# A nanobody against a VOC domain-containing protein, edit by edit

The target was a VOC domain-containing protein: MFAPKGSFSSFSVDDVARAREFYGQTLGLAVSDGAMGTLELSMPEGHRIFVYPKDNHEPATFTVLNLVVDDVEAAVDELNAAGVQTKIYDDPNLPTDEKGIARGMGPDIAWFKDPAGNVISVINPGSAAP

The starting nanobody was: EVQLVESGGGLVQPGGSLTLSCAASGFTFSNYNMAWYRQAPGKKRELVAGILSDGQTKYMDSVKGRFTISRDNAKNSVYLQMNSLRAEDTAVYYCARGPRSYTAPGGSEFSWGQGTLVTVSS

Predicted complex (target, then binder):
């Protein structure tokens, strides 16, 4: 039987030093240096994320990381205060408010980009099972 | 082809009631979150009420206690019961189908109906 012992996620960036500053200082996440010039993000529940340099990095068109928070509006206010833009979708037919928060169609959620163009969300999934 | 067809709009006096209906076709209705949005002249489109595929509901604060969203998966329909209507509720009301995943970036899979006009006036 296929029986993995654990898991981790990974995604690429074009500049690990800029990623370290963004995830560690701007976002305030627990960040450490990994092997071979990679970056490890550590989540409170022990989930591990490895960020690696890629010479020809191209950001995906989908969300690569969803950061769980208790209060999306408070998280968005903190991100904006730190210089992170969360109103990144400006189509009048896309239902995000002035801060970029989508509500009512599932969990409250907002999106932003890291310096490499990767799309990241802050989401409160507690009110919207599964 | 996804189709969302709203009906039930009209002219009503303040304090009155209307029921809006949205008939859906072209997709597996029970798998999707649905919502009513509204747009008043010169304003951005705003959420009024949402109903998830599991039946959970959400409302904007100004309509709580006055509006009720419901769905009938057997009839592929979403309803909005609007009671105690106010002049501020005057808008075009749109039925919306949400994306398959709520983590998808910025509303990229929404589908919209044509809208139905609700006018609340003496």

The site combined target loops around Phe62, Tyr89 to Pro95 and Gly104 to Pro107 with strand residues including Asn66, Ile109 and Trp111. Each chain is numbered sequentially, without an antibody numbering scheme. All structures and binding outcomes here were computed, and none was tested experimentally.

Each mutant was built from and compared with the current lead, initially the starting nanobody.

## CDR3 and its neighbours

The first mutant combined A35S and Y102I. The binder's Ala35 had rested against target Met105, while its Tyr102 lay against Pro107 and Ile123 and hydrogen-bonded to the Ala128 backbone. Predicted binding was weaker. No reliable pose emerged, so the cost could have come from the added hydroxyl, the lost aromatic ring or both.

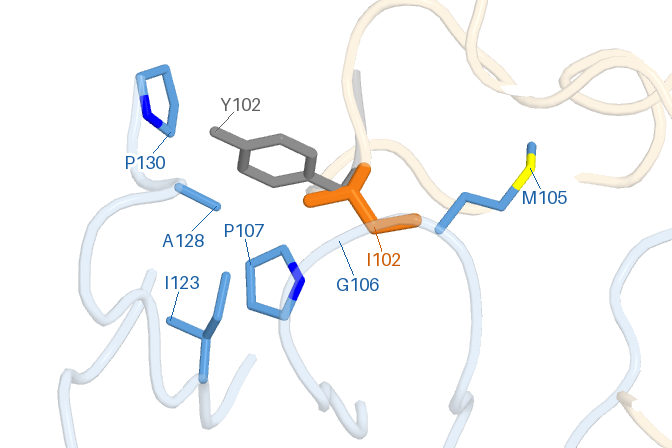
Y102I is shown near target Pro107, Ile123 and Ala128, with the old side chain gray, the new one orange and target residues blue. These views use one predicted model apiece and draw its polar contacts as dashes; the discussion ignores those that don't recur across predictions.

R97S and P105T came next. In the binder, Arg97 had only grazed target Met105, whereas Pro105 sat against target Phe62 and Tyr89. Computed binding went down, and the nanobody could not be placed with confidence. Proline may suit those aromatic rings better than polar threonine does, though its effect was not isolated.

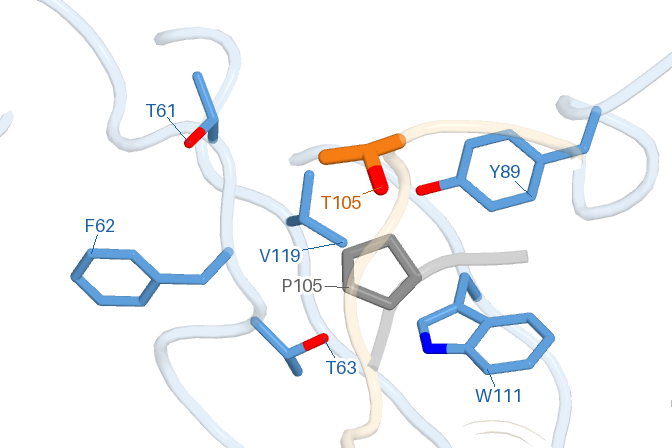
P105T is laid onto the earlier pose beside target Phe62 and Tyr89.

K58H with F110W replaced a lysine that touched target Gly104 and hydrogen-bonded to the target's Gly106 backbone, and a phenylalanine that met Pro95 and Met105. Predicted binding improved, and this became the current lead. The new histidine only brushed Gly104, while the tryptophan lay against Leu94 and Met105. Its larger ring plausibly covered that hydrophobic patch better, but either edit may have contributed.

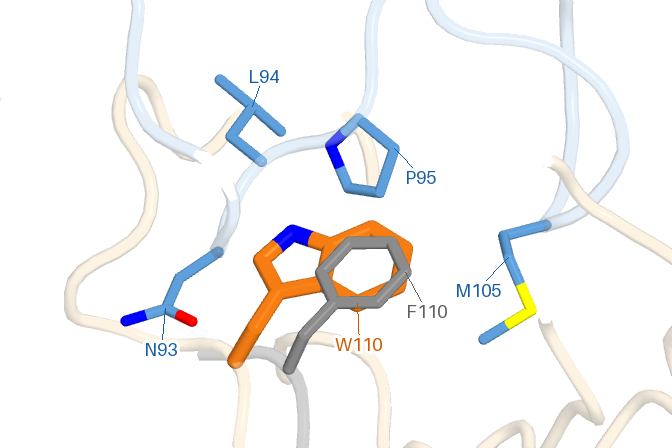
F110W appears with target Leu94, Pro95 and Met105.

P105W and G106V altered adjacent CDR3 positions. The proline had nestled among target Phe62, Tyr89, Trp111 and Val119, and the glycine had skimmed Tyr89 and Leu94. This was a much poorer predicted binder, with no dependable pose. The added bulk may have crowded the site or reshaped the loop.

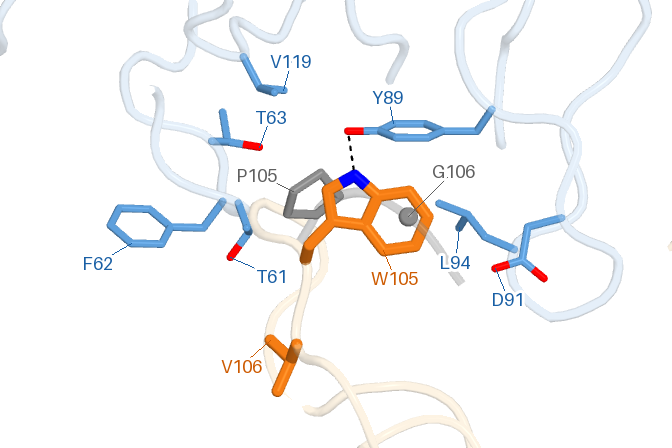
P105W and G106V are drawn near target Phe62, Tyr89 and Leu94.

G98A and G106Y replaced two binder glycines, the first in faint contact with target Met105, the second with Tyr89 and Leu94. Computed binding fell sharply. There was no trustworthy pose to explain why, although glycine does permit backbone shapes that other residues resist.

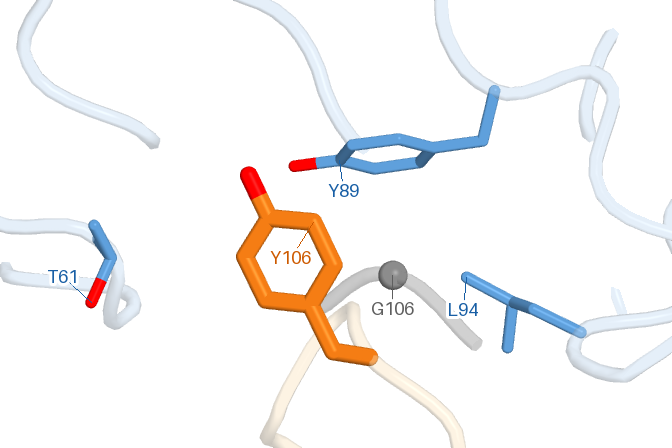
G106Y is shown with target Thr61, Tyr89 and Leu94.

## Around the target's Met105 and Trp111

L52Y alone changed a CDR2 leucine that leaned on target Met105. The modelled interface deteriorated. The tyrosine met target Pro130 instead, binder Asn33 lost its hydrogen bond to the Met105 backbone, and binder Pro105 lost its packing against target Trp111. In these surroundings, the ring apparently could not fit without disturbing other contacts.

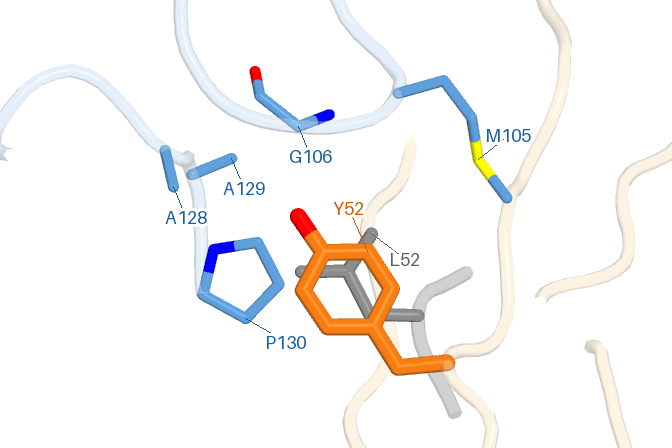
L52Y appears with target Met105, Gly106 and Pro130.

Another mutant paired H58K with T103S. The histidine had scarcely reached target Gly104. The threonine had packed against target Asn66 and Ile109 while its own backbone hydrogen-bonded to Thr63 and Trp111. Predicted binding was far weaker, and the pose was uncertain. Since the starting design had accommodated lysine at 58, the loss of threonine's methyl group is the likelier cause.

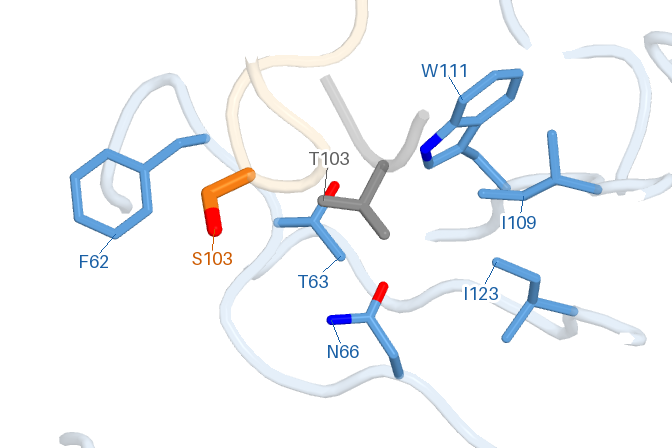
T103S is overlaid on the earlier pose among target Thr63, Asn66, Ile109 and Trp111.

N33D and G98P both lay near target Met105, where the asparagine had hydrogen-bonded to the backbone and the glycine had made glancing contact. Predicted binding was much stronger, and both edits passed into the current lead. Neither new residue did more than graze Met105, but the binder's framework residues Tyr37 and Leu47 now pressed against it, while binder Pro105 eased away from target Trp111. Proline at 98 may have stiffened CDR3 in a useful shape, though the two edits were never separated.

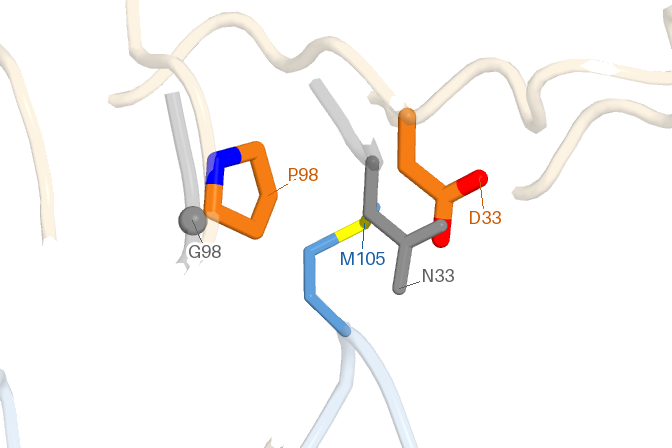
N33D and G98P are shown with target Met105.

D33W and L52F put aromatic rings at two binder positions that lightly touched target Met105. Computed binding went down. Neither ring found a lasting partner, and Met105 traded binder Ala35 and Leu47 for Arg45, Trp112 and a hydrogen bond from Tyr37. The extra bulk seems to have shifted the target loop across the framework.

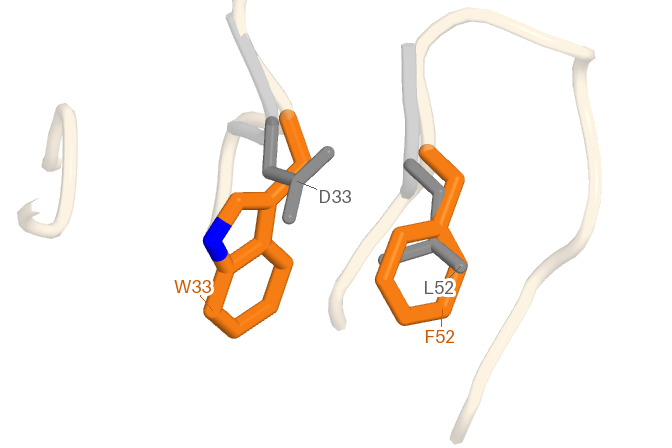
D33W and L52F are shown with the old binder laid onto the new pose and no target residue near enough to draw.

## The CDR3 contact surface

Y102F and W110Y exchanged one aromatic for another at each position. Binder Tyr102 had lain along target Met105, Gly106 and Pro107, and binder Trp110 against Leu94 and Met105. The modelled interface deteriorated badly. Phenylalanine kept the same partners, but the tyrosine at 110 moved to target Pro95, and binder Tyr37 lost Met105. That suggests the smaller ring at 110 was costly, without excluding a role for the hydroxyl at 102.

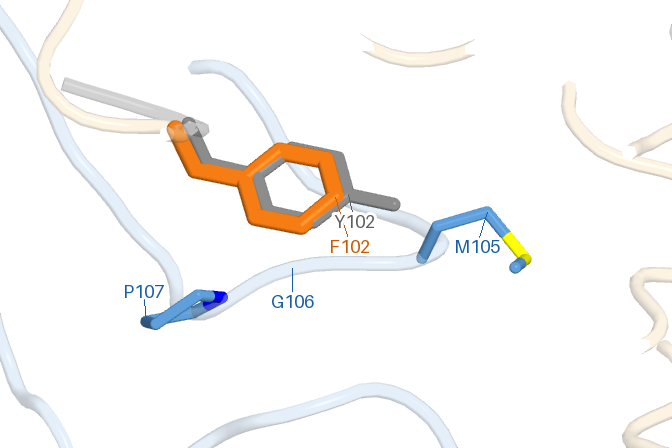
Y102F is drawn beside target Met105, Gly106 and Pro107.

P105L was a single edit to the binder proline that sat against target Phe62, Tyr89 and Val119. Predicted binding was greatly reduced. Leucine kept those partners and added Thr61, but the backbone of binder Thr103 lost its hydrogen bond to target Trp111. Proline's compact, constrained ring probably mattered more than extra hydrophobic surface.

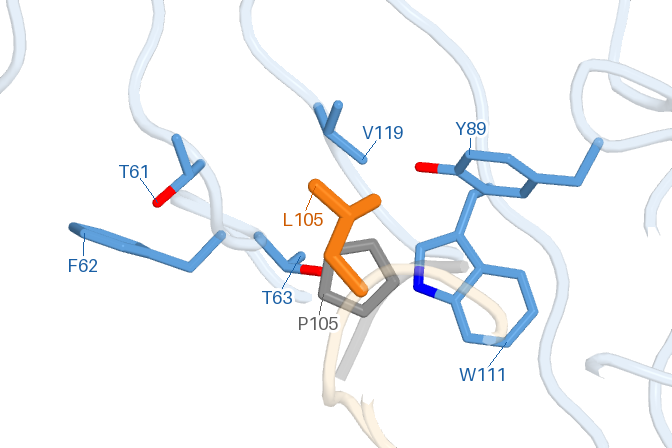
P105L appears among target Thr61, Phe62, Tyr89 and Val119.

## CDR2 and the middle of CDR3

L52E and G106M replaced a leucine at the edge of target Met105 and a glycine just within reach of Tyr89, Asp91 and Leu94. The result was a far poorer predicted binder. Glutamate made no stable contact, while methionine spread over target Tyr89, Leu94, Pro95, Thr96 and Trp111. Despite other new contacts, binder Pro105 lost target Tyr89 and Val119, so the methionine may have displaced it. The added charge could also have hurt.

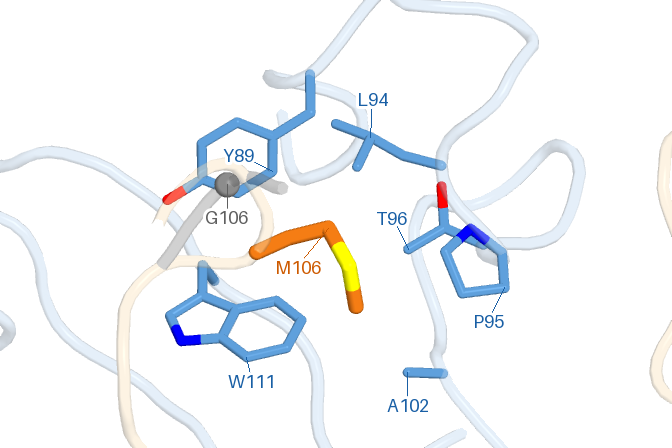
G106M is shown with target Tyr89, Leu94, Pro95 and Trp111.

L52Y was then tried on the current lead, in which the leucine only brushed target Met105. Computed binding went up, and the edit was kept. The tyrosine lay against Met105 and hydrogen-bonded to the backbones of target Gly104 and Gly106, while binder His58 settled onto Gly104. The same edit had reduced predicted binding before N33D and G98P, so that pair presumably positioned the target loop where the tyrosine could reach its backbone.

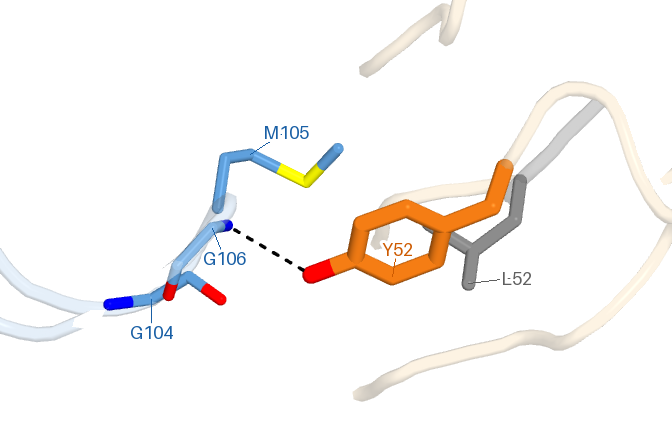
L52Y is drawn with target Gly104, Met105 and Gly106.

T103P changed the binder threonine that touched target Asn66 and Ile109 and bonded through its backbone to Thr63 and Trp111. Predicted binding dropped steeply, leaving no credible pose. Proline lacks a backbone NH and restricts the chain, which likely disrupted that hydrogen bonding.

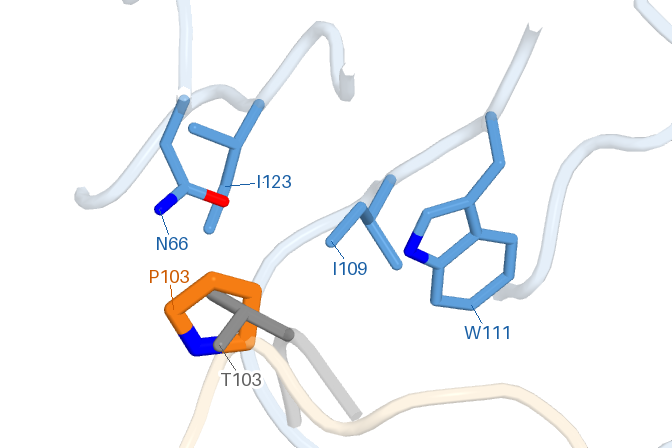
T103P appears beside target Asn66, Ile109 and Trp111.

Y102M with T103Q altered the same threonine and the neighbouring tyrosine, which had covered target Met105 to Pro107. Predicted binding was much weaker. Methionine retained only Pro107. Glutamine kept Thr63 and Ile109 and reached Ile123, but lost Asn66 and the bond to Trp111. Binder Tyr52 also lost its hydrogen bonds, suggesting that the disturbance spread to CDR2.

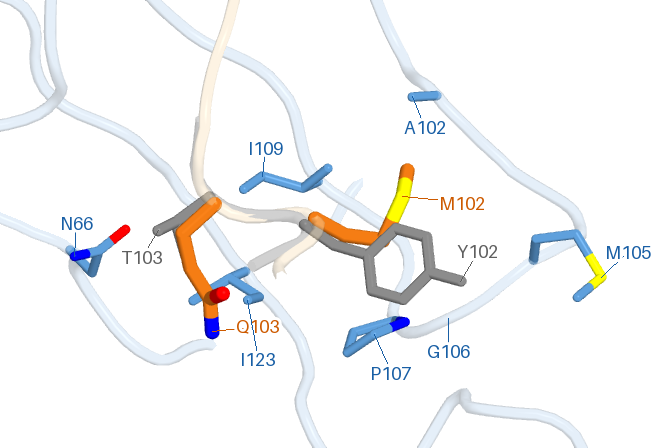
T103Q and Y102M are shown near target Asn66, Pro107, Ile109 and Ile123.

## The whole interface

The best design carried N33D, L52Y, K58H, G98P and F110W, and was a far better predicted binder than the start: EVQLVESGGGLVQPGGSLTLSCAASGFTFSNYDMAWYRQAPGKKRELVAGIYSDGQTHYMDSVKGRFTISRDNAKNSVYLQMNSLRAEDTAVYYCARPPRSYTAPGGSEWSWGQGTLVTVSS

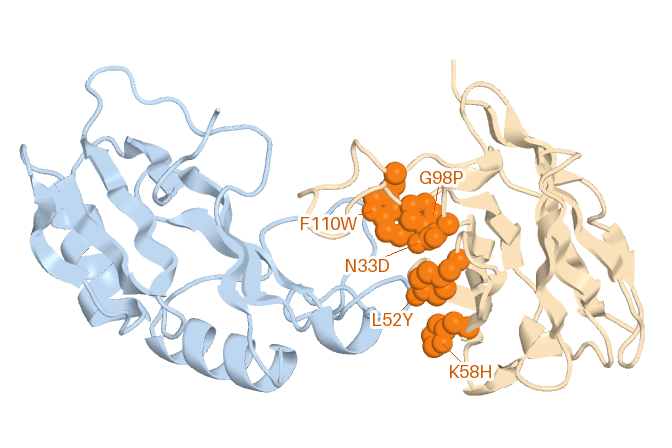
The final complex shows the target in pale blue and the binder in pale orange, with side chains that differ from the start as orange spheres.

The predictions favor a binder that surrounds target Met105 with nonpolar surface, supplied here by Ala35, Leu47, Tyr52, Pro98 and Tyr102. Tyrosine at 52 can also hydrogen-bond to the target's flanking glycines, but it helped only with Asp33 and Pro98 in place. Tryptophan at 110, introduced alongside His58, was favored against target Leu94.

In the binder's CDR3, the predictions favor threonine at 103, with its backbone free to bond to target Thr63 and Trp111, proline at 105 against target Phe62 and Tyr89, and probably glycine at 106. They argue against replacing Thr103, enlarging positions 105 or 106 and, on the evidence of paired edits, removing the ring at 102 or adding aromatic bulk at 33 and 52 together. Extra contacts did not pay when they came at the expense of this loop's existing fit.